The target is a bacterial antibiotic biosynthesis monooxygenase.

Target sequence: MIEAVSKLFAKEDKIEDLISVFKEMVEPTKKEKGYILYEMYQDKDNPSVLIVLEQWESKEDFDAHCSSEHFYRIVPQMLACMDKESEVNICHRVA

Starting antibody Fv, numbered sequentially along each chain: VH: QVQLVQSGAEVKKPGASVKVSCKAFGYTFIKYVMHWVRQAPGQGLEWVGWIIPDFGITRYAQKFQGRVTMTRDTSISTAYMELSRLRSDDTAVYYCARLLTLDFRSGLAYWGQGTMVTVSS VL: DIQMTQSPSSVSASVGDRVTIACQASQSVSNFLNWYQQRPGKAPQLLIYKASTLHSGVPSRFSGSGSGTDFTLTINSLQPEDFATYYCQQSGSSSWTFGGGTKLEIK

All structures and binding effects described here come from computation, and none has been measured.

Relative to the starting sequence, the mutant VH D54F/R105L is predicted to bind about the same. VH D54 hydrogen-bonds to the side chain and backbone of target S86. Phenylalanine keeps a bond to S86 only through its own backbone, but spreads onto target M82 and K84, so added packing may offset the polar loss. At VH 105, leucine lies against target Y72 as arginine does. Neither mutation is kept.

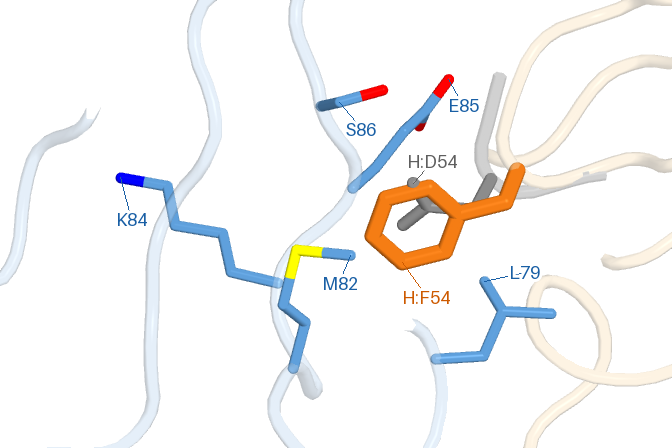
VH D54F beside target L79, M82, K84, E85 and S86, with the old side chain in gray, the new one in orange and target residues in blue. Throughout, dashed lines are the polar contacts of just the one model drawn; a bond that most other predictions lack is treated as absent in the text.

For VL G92Y/S93T, the predicted binding verdict is an improvement. VL 92 has no stable contact with the target as glycine or tyrosine, and VL 93 only grazes target Y72 as serine or threonine. Their neighbor VL S94, however, now rests against Y72. The benefit may be indirect, since replacing glycine and adding a branched side chain can both restrict a loop's shape. This mutant becomes the parent sequence.

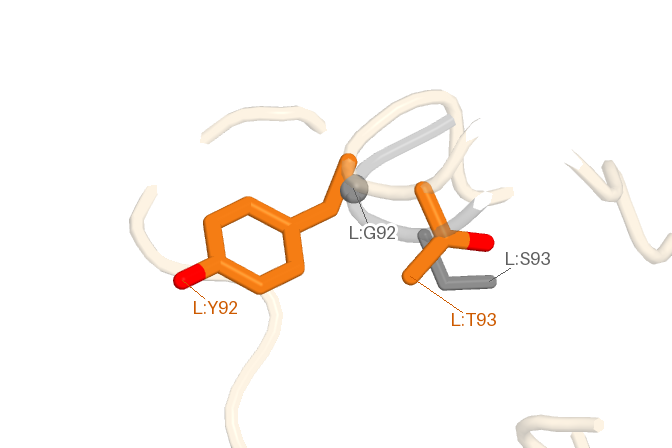
VL G92Y/S93T, with no target residue near enough to be drawn.

The binder with VH I30L/F55I is predicted to be a far weaker hit than the parent sequence. Leucine at VH 30 preserves the contacts with target K84 and E85. The larger change is at VH 55, where phenylalanine touches target V75, L79, M82, S86 and V88, while isoleucine reaches only V88. The smaller, branched side chain probably leaves this mostly hydrophobic patch poorly covered. Both mutations are discarded.

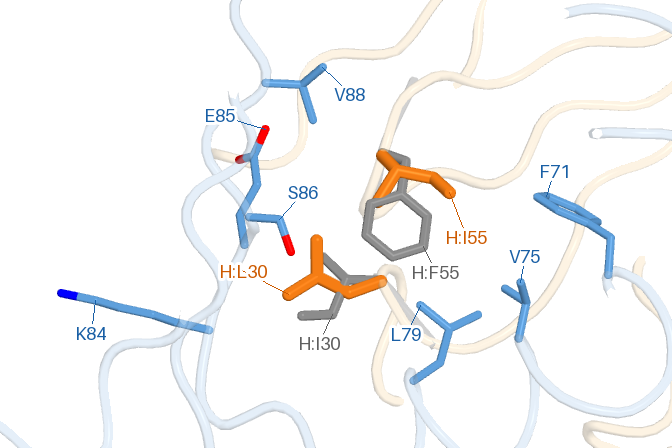
VH I30L/F55I with target F71, V75, L79, K84, E85, S86 and V88.

Where VH F55G/VL T93N is introduced, the computed affinity falls steeply. Glycine has no side chain to replace the ring and makes only glancing contact with target E85, S86 and V88. VH F104 also loses target L79. Asparagine at VL 93 remains at the fringe of target Y72, so the missing ring is the likelier cause. The parent sequence is retained.

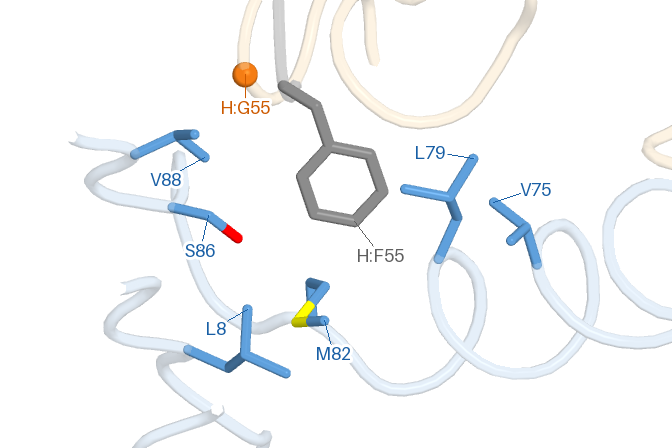
VH F55G among target L8, V75, L79, M82, S86 and V88.

After VH I30R/D54N, the predicted affinity for the target is higher. VH I30 lies against target K84 and E85, whereas arginine keeps K84 and hydrogen-bonds to the backbone of target M82 and D83. Asparagine at VH 54 still touches target L79 and bonds to S86, now partly backbone to backbone. Removing a negative charge near target E85 may help, as may the arginine's bonds, but the effects cannot be separated. Both mutations enter the parent sequence.

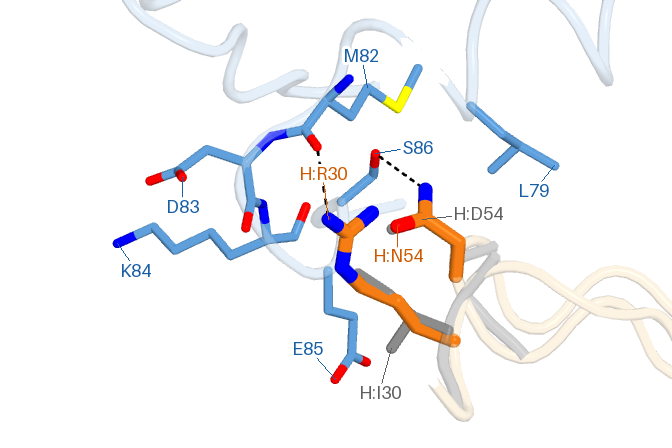
VH I30R/D54N beside target L79 and the stretch from M82 to S86.

Against the target, VH P53S/VL S94M is expected to perform worse than the parent sequence. VL S94 hydrogen-bonds to target S67. Methionine still touches target S67 and Y72 and gains a backbone bond to Y72, but the S67 bond disappears. At VH 53, serine gives up proline's faint contact with target E85. The lost hydroxyl in VL or a looser CDR-H2 could be responsible, and neither mutation is kept.

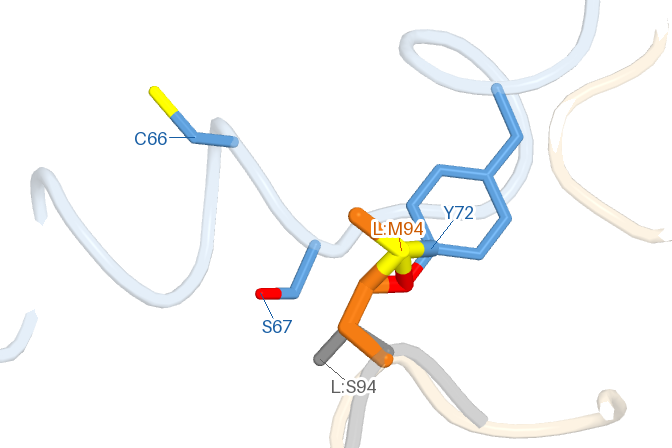
VL S94M next to target C66, S67 and Y72.

Relative to the parent sequence, VH F55W/R59Q is expected to bind about equally well. Tryptophan retains the phenylalanine's contacts, extends to target L8 and V75, and hydrogen-bonds to target S86. Glutamine at VH 59 exchanges a bond to target S67 for one to the backbone of target D63. The hydrophobic patch appears to accept a larger ring, although one mutation may mask the other's effect. The parent sequence stands.

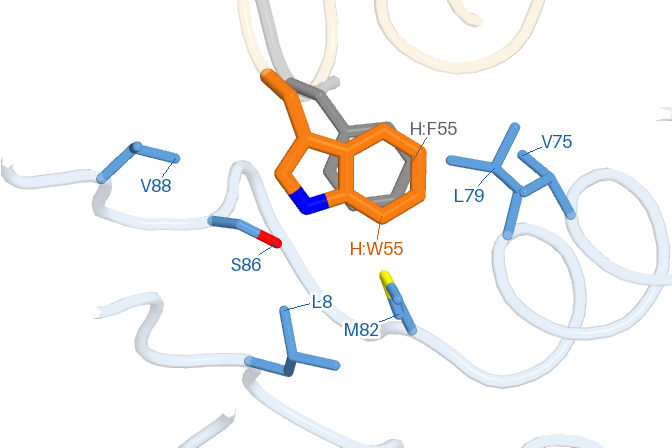
VH F55W among target L8, V75, L79, M82, S86 and V88.

With VH R30A/S106T in the binder, the computed verdict is improved binding. Alanine gives up the arginine's bonds to the backbone of target M82 and D83 and sits against target E85. VH K31 now bonds to the M82 backbone, while VH L102 meets target A80 and VH F104 regains target L79. VH 106 makes no lasting contact before or after. These shifts may outweigh the losses, which include the backbone bond of VH N54 to target S86 and the contact of VH F55 with target V88. Both mutations are carried forward.

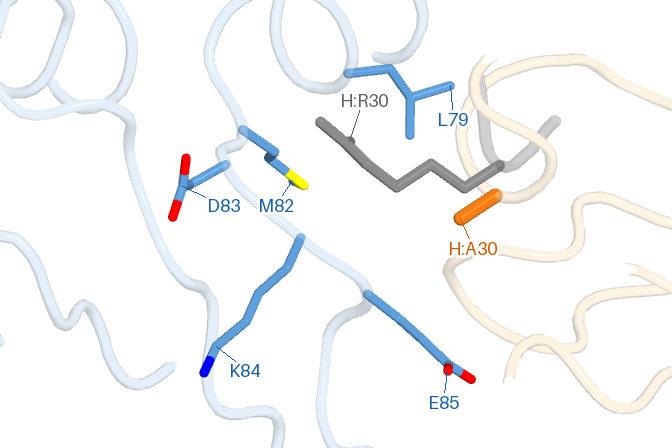
VH R30A near target L79, M82, D83, K84 and E85.

The binder carrying VH N54H/VL T93W is modelled as a much weaker hit than the parent sequence. Histidine keeps the asparagine's links to target L79 and S86 and adds M82 and E85. Meanwhile VH F55 loses target M82 and S86, and VH F104 loses target L79. Tryptophan at VL 93 finds no stable partner. Histidine may be gaining its contacts at the expense of more valuable aromatic ones, and the mutant is set aside.

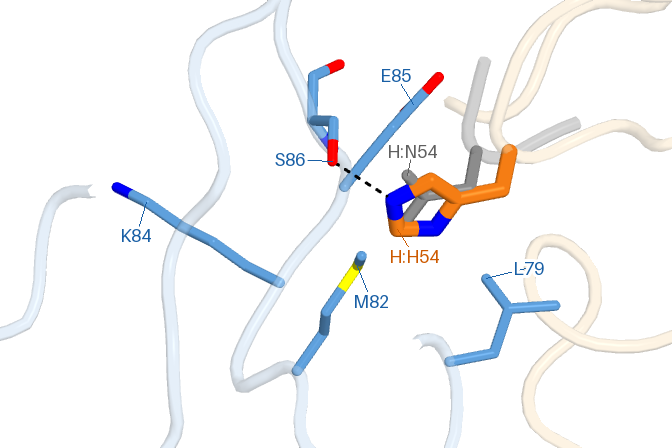
VH N54H beside target L79, M82, K84, E85 and S86.

Where VH K31W/R105Y is made, the predicted affinity drops sharply. Tryptophan removes a positive charge close to target K11, leans on target K11, L79 and A80, and bonds to the backbone of L79 instead of M82. Tyrosine at VH 105 stays on target Y72. Yet VH I57 and F104 both lose target F71, and VH L102 loses A80. Disturbed hydrophobic packing plausibly costs more than the relief of repulsion returns. Neither mutation is retained.

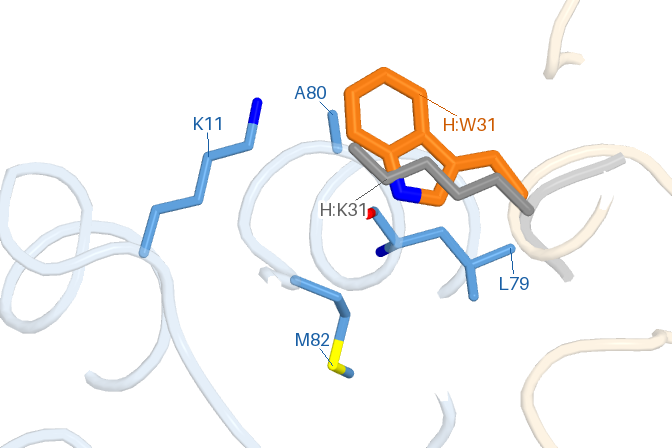
VH K31W with target K11, L79, A80 and M82.

After VH N54I/R105E, the computed affinity is much lower. Isoleucine leaves target L79 for M82, K84 and E85, and can bond to target S86 only through the backbone. Glutamate at VH 105 still touches target Y72 but reverses the charge, and the adjacent VH F104 loses target F71. Because the earlier mutant with phenylalanine at VH 54 holds level, losing a polar side chain there is unlikely to be the whole explanation. The parent sequence is unchanged.

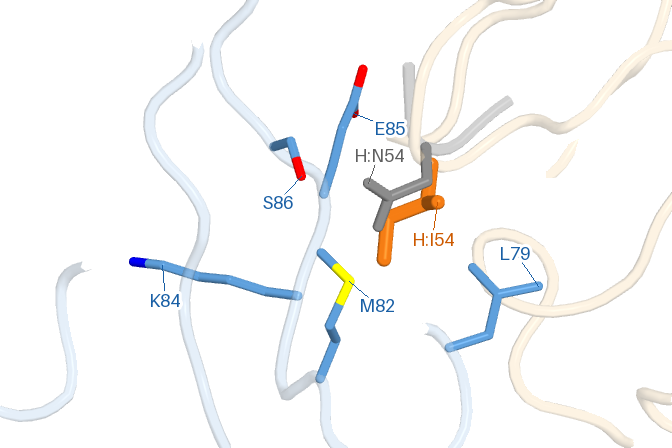
VH N54I beside target L79, M82, K84, E85 and S86.

Against the target, VH I52M/F104I is predicted to fare far worse than the parent sequence. VH F104 spans target F71, Y72, V75, P76 and L79 along a helical surface, and isoleucine misses V75 and L79. Methionine at VH 52 keeps F71 and picks up V75, but VH W50 and VL S94 no longer pack against Y72. A broad ring seems to suit this surface better than a short, branched chain. The mutations are dropped.

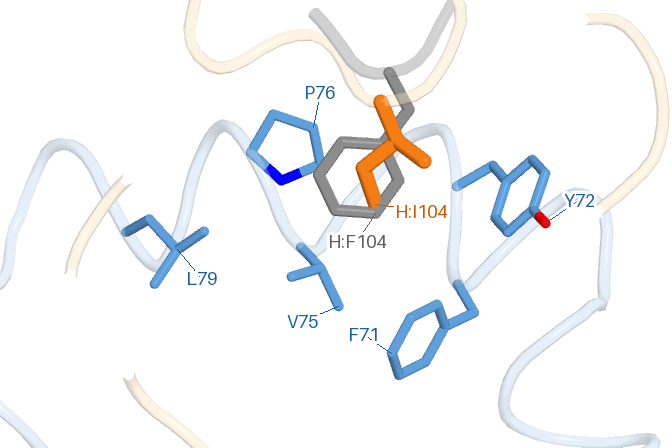
VH F104I against target F71, Y72, V75, P76 and L79.

Compared with the parent sequence, VH L102Y/R105Y is predicted to bind more weakly. Tyrosine at VH 102 adds target P76 to the existing contact with A80, and VH 105 remains on target Y72. Between them, however, VH F104 loses target F71 and V75, while VH W50 parts from Y72. The new flanking rings may shift F104 out of position, and neither is kept.

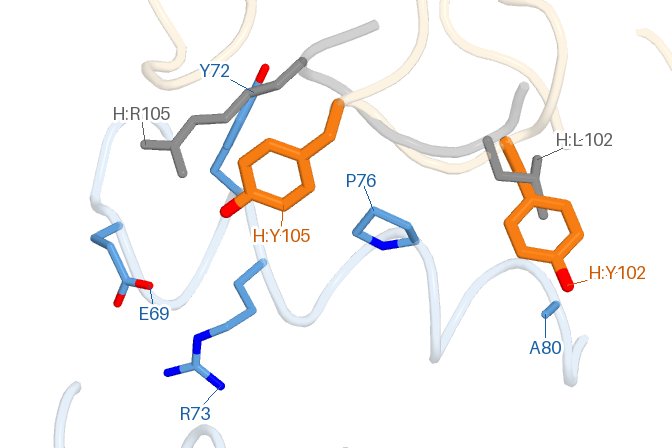
VH L102Y/R105Y with target E69, Y72, R73, P76 and A80.

For VH F55Y/VL T93V, the modelled verdict is greatly worsened binding. Phenylalanine sits against target L79, M82 and S86, whereas tyrosine only skims the patch. The salt bridge from VH R72 to target E85 also disappears, as does the slight contact of VL 93 with target Y72. Since the tryptophan mutant is tolerated, size is an unlikely cause at VH 55, and the cost of placing a hydroxyl among nonpolar residues is more plausible. The parent sequence stays.

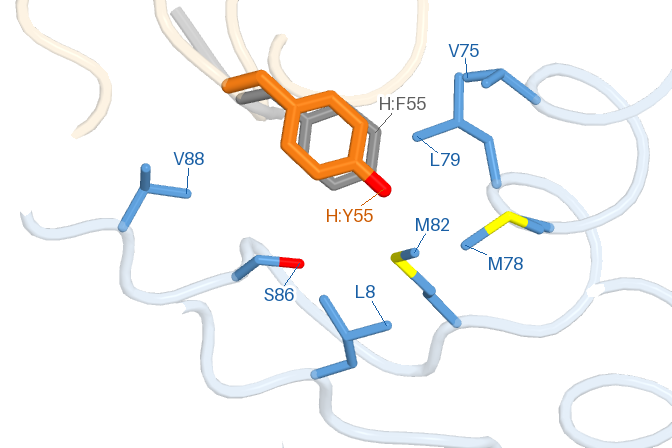
VH F55Y among target L8, V75, M78, L79, M82, S86 and V88.

The binder with VH I57D/VL T93V is expected to be a far weaker hit than the parent sequence. VH I57 covers target C66 and F71, but aspartate keeps only C66 and brings a charge to a nonpolar surface, where shedding water is probably costly. Valine at VL 93 brushes target Y72 much as threonine does, although its presence in the preceding mutant too means it cannot be assumed harmless. Both mutations are rejected.

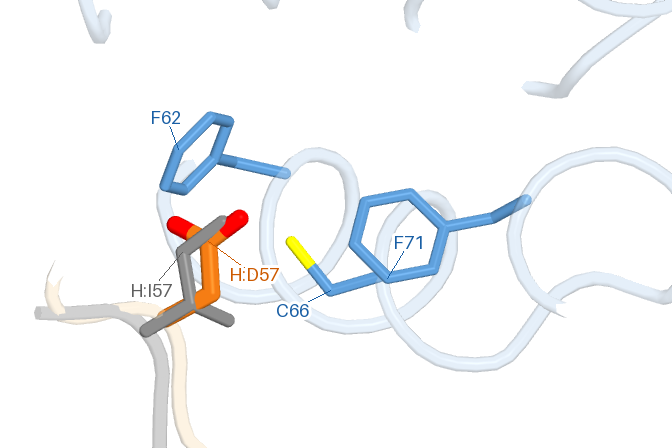
VH I57D near target F62, C66 and F71.

Where VH I52L/F104E is introduced, the predicted affinity plunges. In the parent sequence, VH I52 touches target F71 and VH F104 covers the helical surface from F71 to L79. The mutant cannot be placed reliably on the target, so its contacts are unknown. Swapping an aromatic ring for a carboxylate at a hydrophobic site is a likely cause, inferred from chemistry alone. The mutant is not carried forward.

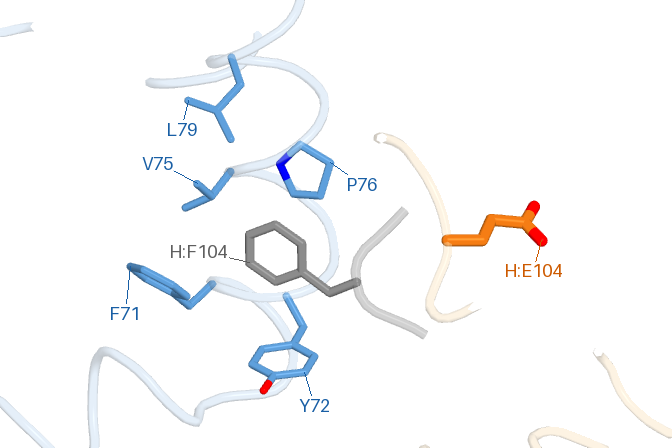
VH F104E, overlaid on the pose of the parent sequence, with target F71, Y72, V75, P76 and L79.

After VH P53H/N54H, the modelled affinity is far lower. Histidine at VH 53, like proline, scarcely reaches target E85. Histidine at VH 54 again adds contacts with target M82, E85 and S86, and again VH F55 loses M82 and S86. VH R105 also leaves target Y72. The recurrence suggests that VH H54 competes with its neighbor, though removing the proline may contribute. Neither mutation is kept.

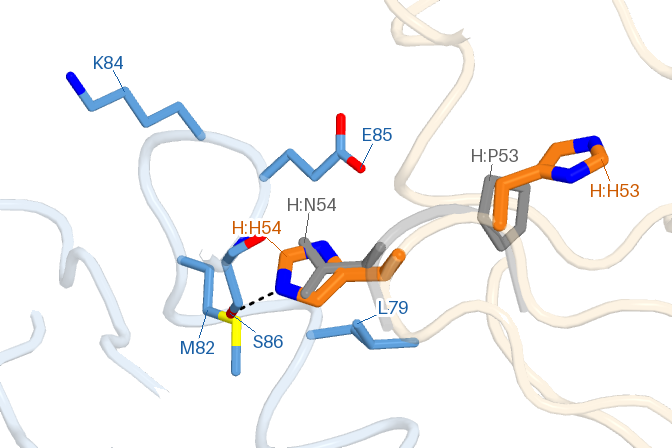
VH P53H/N54H beside target L79, M82, K84, E85 and S86.

The best design overall carries VH I30A/D54N/S106T and VL G92Y/S93T. It is predicted to bind far better than the starting antibody, and its interface is modelled with confidence.

Final sequence: VH: QVQLVQSGAEVKKPGASVKVSCKAFGYTFAKYVMHWVRQAPGQGLEWVGWIIPNFGITRYAQKFQGRVTMTRDTSISTAYMELSRLRSDDTAVYYCARLLTLDFRTGLAYWGQGTMVTVSS VL: DIQMTQSPSSVSASVGDRVTIACQASQSVSNFLNWYQQRPGKAPQLLIYKASTLHSGVPSRFSGSGSGTDFTLTINSLQPEDFATYYCQQSYTSSWTFGGGTKLEIK

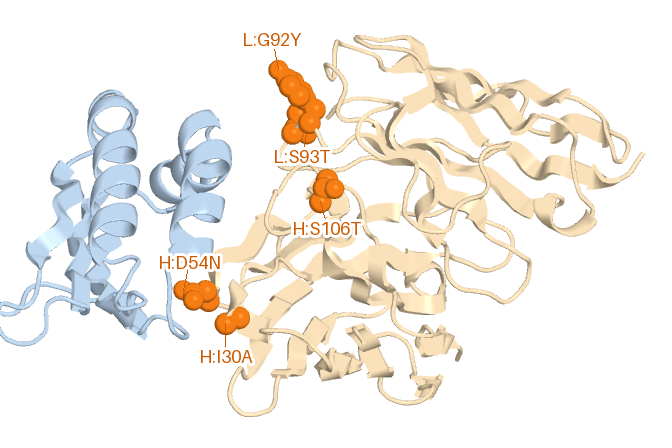
The final complex, with the target in pale blue, the binder in pale orange and side chains that differ from the start as orange spheres.

The predictions favor a binder that covers the target's hydrophobic surface with aromatic rings. Phenylalanine at VH 104 lies across target F71, Y72, V75, P76 and L79, and phenylalanine at VH 55 meets target L79, M82 and S86, with tryptophan a possible alternative there. Isoleucines at VH 52 and 57 touch target F71, VH L102 covers target A80, and VH W50 and R105 contact target Y72.

Around this core, the favored design places polar groups: VH N54 bonds to target S86, VH R59 and VL S94 to target S67, VH K31 to the backbone of target M82, and framework residues VH R72 and T74 to target E85. Alanine at VH 30, threonine at VH 106, and tyrosine and threonine at VL 92 and 93 are also favored, perhaps by positioning their neighbors, though each arrives as part of a pair.

With the same caution about paired mutations, the predictions argue against smaller side chains at VH 55 or 104, tyrosine at VH 55, histidine or isoleucine at VH 54, and acidic residues at VH 57, 104 or 105. They also disfavor extra rings at VH 31, 102 and 105, where new contacts come with lost packing at VH F104.